# Side-chain swaps in a minibinder against a CDGSH iron-binding protein

A cysteine in the metal-binding motif was the most distinctive residue of the site, lying in a loop beside largely hydrophobic strands. The target was an iron-binding zinc finger CDGSH type domain-containing protein from the Terrabacteria group, possibly a single domain of it, and the binder had 66 residues. All structures were modelled, and every binding outcome was a prediction drawn from them rather than a measurement.

Target sequence: MTGSDPQPGFPAATPARGKAYTGEGVTVYFDAPRCIHVANCVRGLPHVFRPKERPWVQAGNAPAEQIAAVVRTCPTGALHYVLEGGPAEVPDQPTTITPVTDGPLNIRGDLVIRTPDGEVREVRAALCRCGASGNKPFCDGTHAKIGWKSGGEAPRSQRGDGHPEAGQRADGARESGET

Starting design: DERVIRIIEEALGAAWDVESLEVLDENTAEISIRLEEMIVEFRARVRPGASPDEYYVRLIISFRRR

Predicted complex (target, then binder):
């Protein structure tokens, strides 16, 4: 909340999408298709973000600034906030681009994302890497459902770091290791 | 040209499998990065911030399948 003043002409993230949950001095917006259940919100303010209750966001249960701080940890932009009287969320500078192992590309910064329905302004987004999201370009959690692995190389065996001398066809390919 | 490239490389942070990098003007570059099953194209726009040593970077992001 305290930080540099917002850049001139840079609005808060895209116009609020999804269901609104109003608290004292803050409104939280939840765009369910963007949520991939990272659960930073639940861990950060369990008395506000209560997934088994209705409404599941109880924005009256914490000060507005604490809610805003926790919402900023949502990497996907499924959660956004509006503070009465401001300030708007300031995009990170420098921009960060973080590939999540076996998961999406998390980006924080001043973003314009081109989607099939037009451009959207974002300050936080999780983008598809697996190619299988039903909500491209955004991650929708499909990578986890299909067991997608990043890095391009799949291990030959998954025996919990087993040892090759127990290897049955221990091809041993040592000097042929360069490929 | 070098200033824009340096600012963009700092913003990207990591070594990436870059498909292309093109400087469009003193404040704008376009970079395409291969990300596993997707190709992400960034157009980065750099503009001066409130103080002489401050810069703002806006990323315009496009996706396509490999």

Each round made one swap in the running best, which was initially the starting design.

## Round 1: E36P

Carrying E36P, the binder was predicted to bind about as strongly as the running best. The binder's loop residue Glu36 had formed a salt bridge with target Arg129, touched Trp148 and Ser150, and hydrogen-bonded to the Gly151 backbone. Proline only grazed Arg129. The contacts did not explain why these losses were tolerated, and the swap was not kept.

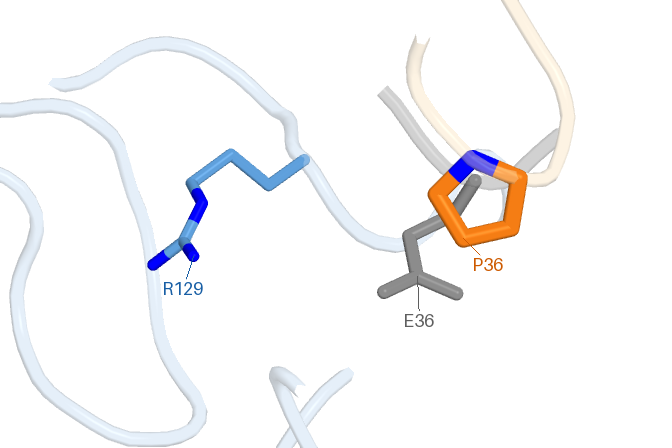
E36P near target Arg129, with the old binder laid onto the new pose, the old side chain gray, the new one orange and target residues blue. Here and below, any dashes link polar atoms that lie close in one sampled model; the text counts only contacts that most of the models share.

## Round 2: Y56F

Predicted binding with Y56F held, and the running best stood. Tyr56, on the binder's fourth strand, had rested against target Gln93, which phenylalanine only brushed. Elsewhere, binder Arg65 reached target Gly131, while binder Leu12 and Arg47 lost hold of target Ile97 and Gln7, respectively. The tyrosine hydroxyl appeared dispensable.

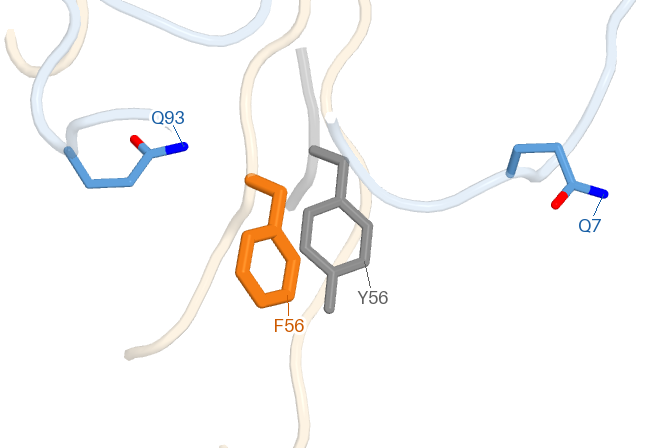
Y56F with target Gln7 and Gln93.

## Round 3: V57T

Once V57T was made, the binder was expected to grip the target more loosely, and the swap was dropped. Binder Val57, also on the fourth strand, had a backbone hydrogen bond to target Gln93. With threonine, no reliable pose emerged. Threonine could still offer that backbone bond, so the cost may have come from losing valine's nonpolar bulk.

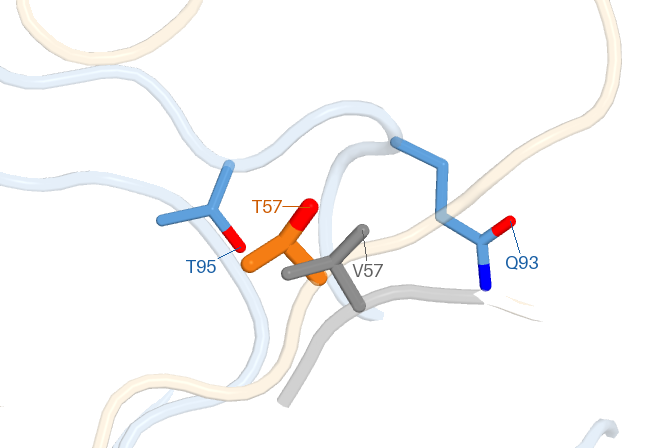
V57T with target Gln93 and Thr95.

## Round 4: I61T

Applied to the running best, I61T disfavored binding in the model and was discarded. Binder Ile61 had nestled against target Leu111, Ile113 and Leu127 while its backbone paired with Val112 and Arg114. The variant could not be placed with confidence. A smaller, polar side chain probably suited this hydrophobic patch poorly.

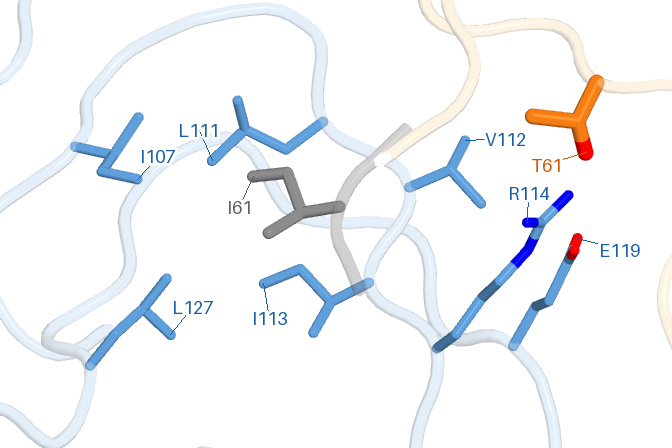
I61T laid onto the earlier pose, among target residues including Leu111, Ile113 and Leu127.

## Round 5: Y56A

Carrying Y56A, the binder formed a weaker predicted interaction than the running best, which was retained. Alanine removed the ring that had met target Gln93, and the pose became uncertain. Because phenylalanine had been tolerated, the ring seemed to matter more than the hydroxyl.

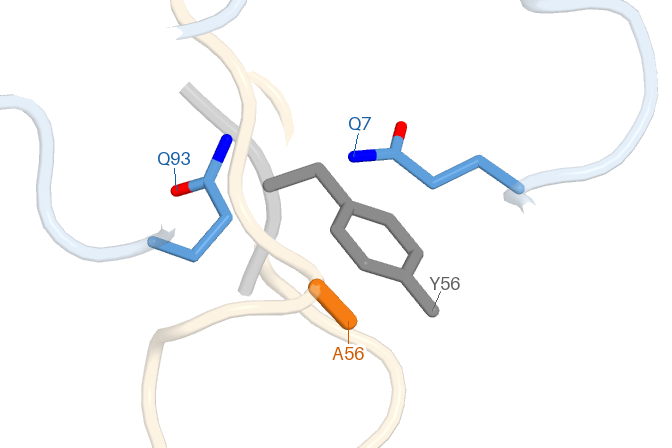
Y56A laid onto the earlier pose, with target Gln7 and Gln93.

## Round 6: R58H

Modelled binding with R58H held steady, and the swap was not adopted. Arg58, on the binder's fourth strand, had touched target Val112 and formed a salt bridge with Asp110, but sat near the like-charged Arg121. Histidine kept only contact with Asp110, while binder Val57 gained a backbone hydrogen bond to target Thr95. That bond and reduced repulsion may have offset the lost salt bridge.

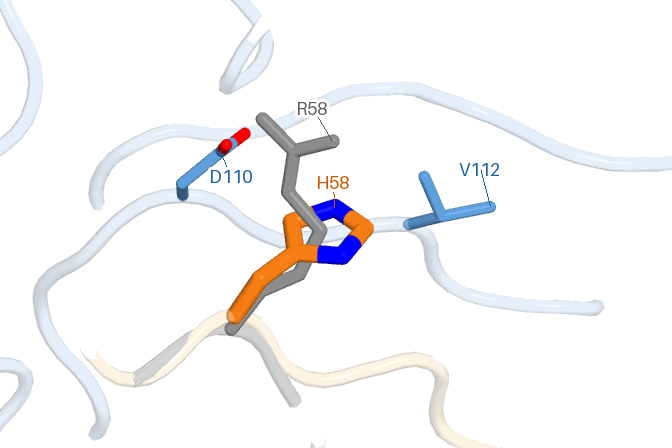
R58H with target Asp110 and Val112, the old binder laid onto the new pose.

## Round 7: F63W

Once F63W was made, the binder was predicted to grip far more tightly, and this design became the running best. Phe63, on the binder's fourth strand, had lain against target Leu127 and Pro137. Tryptophan contacted Cys128, Lys136 and Pro137 and hydrogen-bonded to the Cys128 backbone. The larger ring, with its hydrogen-bond donor, probably fitted this loop better, although binder Leu35 left target Leu105 and binder Val57 lost its bond to target Gln93.

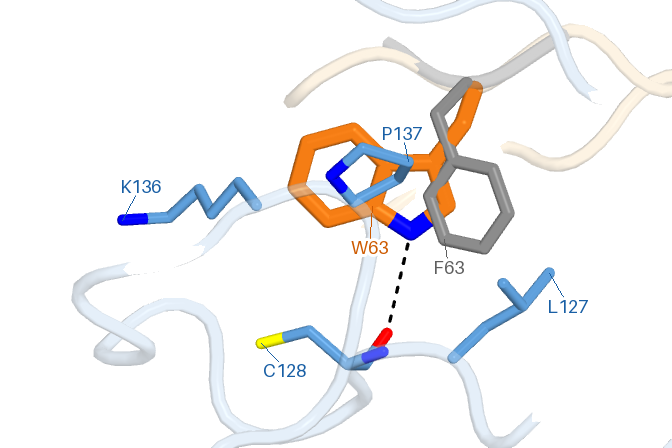
F63W with target Leu127, Cys128, Lys136 and Pro137.

## Round 8: E36P

Applied to the new running best, E36P strongly disfavored predicted binding and was rejected. Binder Glu36 had again engaged target Arg129, Trp148, Ser150 and Gly151, whereas proline made no lasting contact. The pose moved: binder Glu37 left target Cys130 and binder Ser62 lost a hydrogen bond to target Arg114, though binder Val57 and Leu59 gained contacts. Given round 1, the cost of proline apparently depended on the rest of the design.

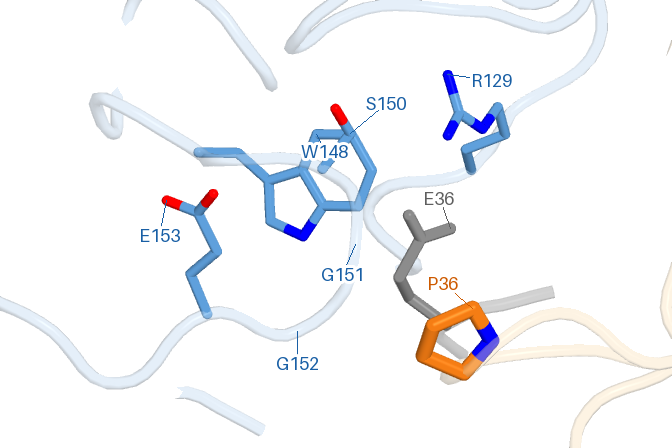
E36P with target residues including Arg129, Trp148, Ser150 and Gly151.

## Round 9: I61D

Carrying I61D, the binder was computed to bind much more weakly, so isoleucine stayed. Binder Ile61 had touched target Ile113 and paired its backbone with Val112 and Arg114. Aspartate yielded no dependable pose. As with threonine, polarity seemed unsuited to this patch, and burying a charge there was probably costly.

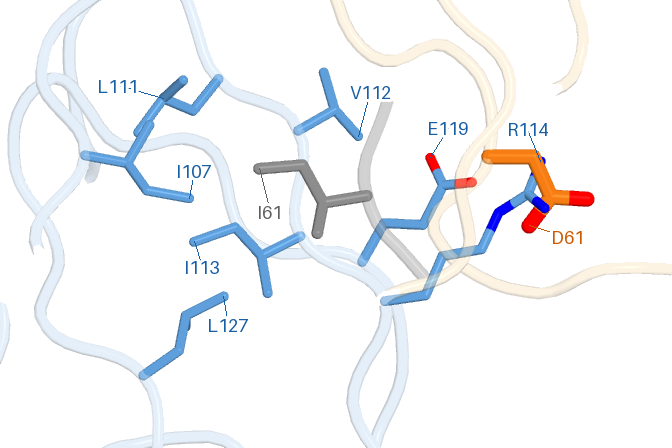
I61D laid onto the earlier pose, among target residues including Val112, Ile113 and Arg114.

## Round 10: V57G

Predicted binding with V57G worsened sharply, and the swap was dropped. Both valine and glycine only skimmed target Gln93, Thr95 and Asp110. However, the pose changed, and binder Met38 and Phe42 lost target Arg129 and Ile107, respectively. Together with V57T, this suggested that valine's nonpolar side chain supported the binder's own structure.

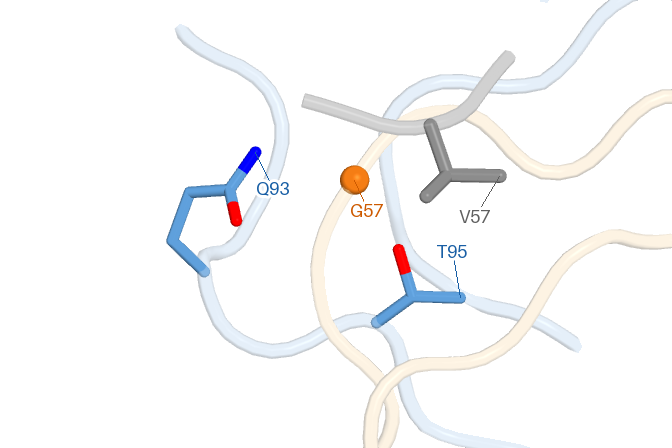
V57G with target Gln93 and Thr95.

## Round 11: R58Y

Once R58Y was made, the binder was expected to grip far more loosely, and arginine was retained. The swap removed the side chain that touched target Val112 and formed a salt bridge with Asp110, and the resulting pose was unreliable. Histidine had lost that bridge harmlessly in the starting design, so tyrosine's bulk or the changed background may have been responsible.

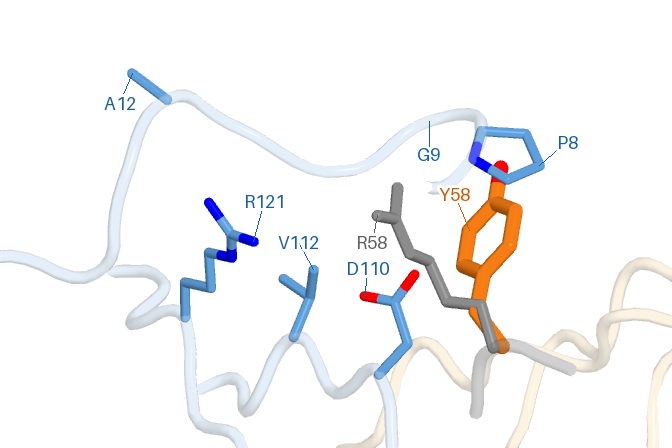
R58Y with target residues including Asp110, Val112 and Arg121.

## Round 12: Y56F

Applied to the running best, Y56F favored predicted binding and was carried forward alongside F63W. In this background, binder Tyr56 had only grazed target Gln93, whereas phenylalanine settled against it, the reverse of round 2. Removing the hydroxyl may have let the ring sit closer in this particular pose.

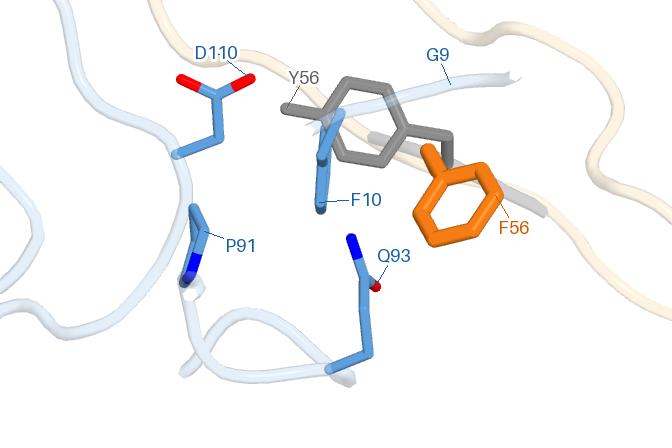
Y56F with target residues including Phe10, Pro91 and Gln93.

## Round 13: W16R

Carrying W16R, the binder formed a much weaker predicted interaction, and the swap was discarded. The binder's loop residue Trp16 had covered target Ile97, Pro99 and Leu105. Arginine lost these contacts and lay near target Arg129. Trading hydrophobic burial for charge repulsion likely explained the decline.

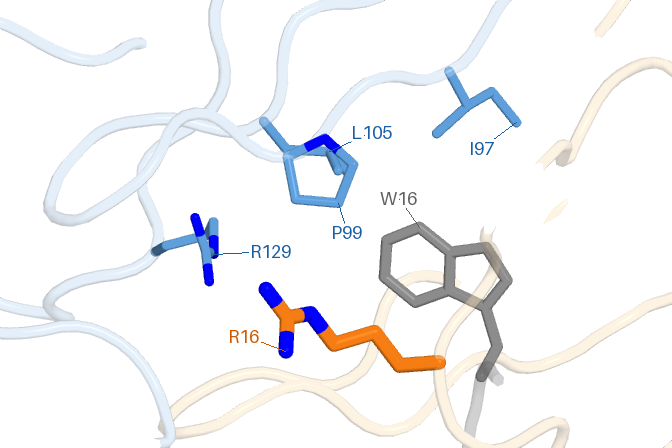
W16R with target Ile97, Pro99, Leu105 and Arg129.

## Round 14: A14R

Computed binding with A14R held, leaving the running best unchanged. Neither alanine nor arginine at this binder loop position made persistent contact with the target, which was consistent with the neutral result.

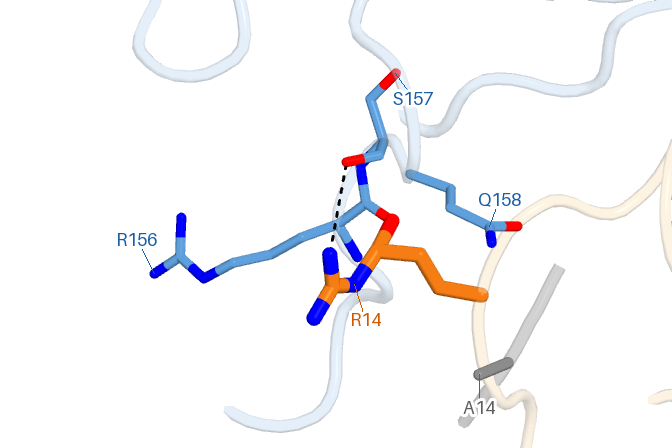
A14R with target Arg156, Ser157 and Gln158.

## Round 15: L12K

Once L12K was made, the binder's predicted grip was far looser, so leucine was kept. Leu12, in the binder's first helix, had leaned on target Ile97. Lysine found no stable partner, and binder Ala11 also lost target Thr95. A charged side chain probably kept the helix from seating against this nonpolar surface.

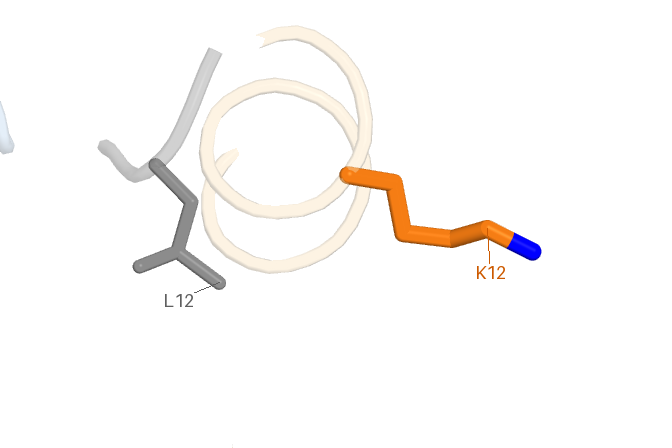
L12K with the old binder laid onto the new pose and no target residue near enough to draw.

## Round 16: W63Y

Applied to the running best, W63Y was binding-neutral in the model and was not adopted. Tyrosine kept contact with target Pro137 but gave up tryptophan's contacts with Cys128 and Lys136, including the hydrogen bond. That bond was thus apparently not essential, and the contacts left it unclear why tyrosine did as well.

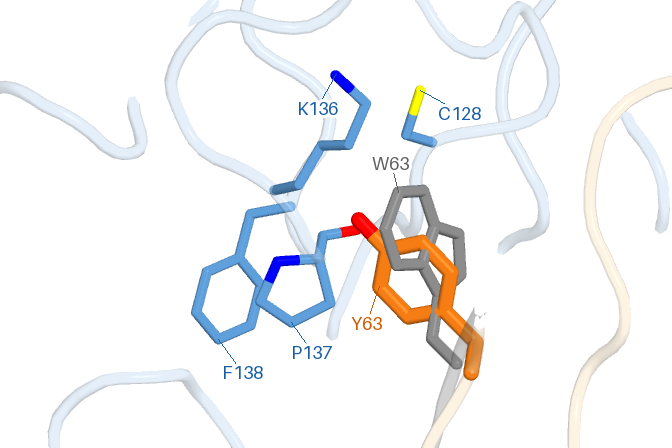
W63Y with target Cys128, Lys136, Pro137 and Phe138.

## Round 17: E37K

Carrying E37K, the binder roughly matched the running best in predicted strength, and the swap was not kept. Glu37, in a binder loop, had touched target Cys130, and lysine touched both Cys130 and Gly131. The pose shifted, and binder Glu36 lost target Arg129, Trp148 and Ser150. As in round 1, those contacts appeared not to be strictly required.

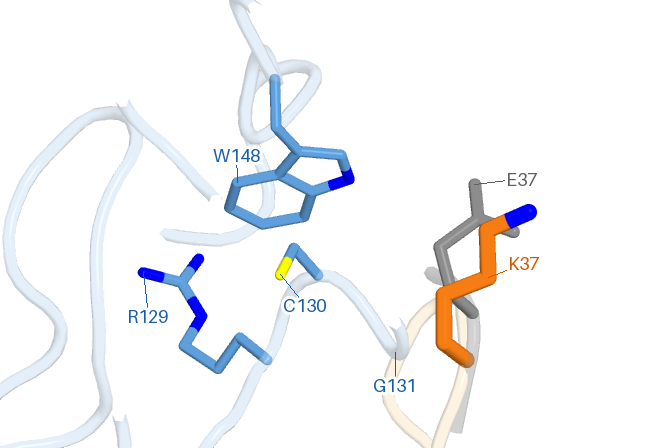
E37K with target Arg129, Cys130, Gly131 and Trp148.

## The resulting design and the target's preferences

The best design carried F63W and Y56F. It had a confidently modelled interface and was predicted to bind far better than the starting design.

Final design: DERVIRIIEEALGAAWDVESLEVLDENTAEISIRLEEMIVEFRARVRPGASPDEYFVRLIISWRRR

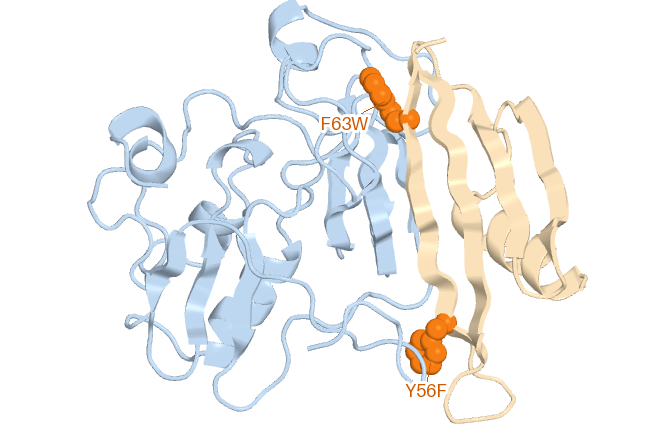
The whole final complex, with the target pale blue, the binder pale orange and the side chains that differ from the start as orange spheres.

The predictions favored a binder strand paired with the target backbone from Asp110 to Arg114, with binder Leu59 and Ile61 against the hydrophobic surface around target Leu111. Binder Leu12 and Trp16, joined by the untested Phe42, supplied nonpolar cover around target Ile97. Binder position 63 did best with tryptophan or tyrosine against target Pro137, and position 56 with an aromatic ring at target Gln93, preferably phenylalanine once Trp63 was present. Val57 was worth keeping despite its light contact, as were Arg58 opposite target Asp110 and Glu36 opposite target Arg129, although neither salt bridge was indispensable.

The predictions disfavored positive charge at binder positions 12 and 16, polar side chains at 61, threonine or glycine at 57 and alanine at 56. With Trp63 in place, they also disfavored tyrosine at 58 and proline at 36, whereas positions 14 and 37 tolerated a positive charge.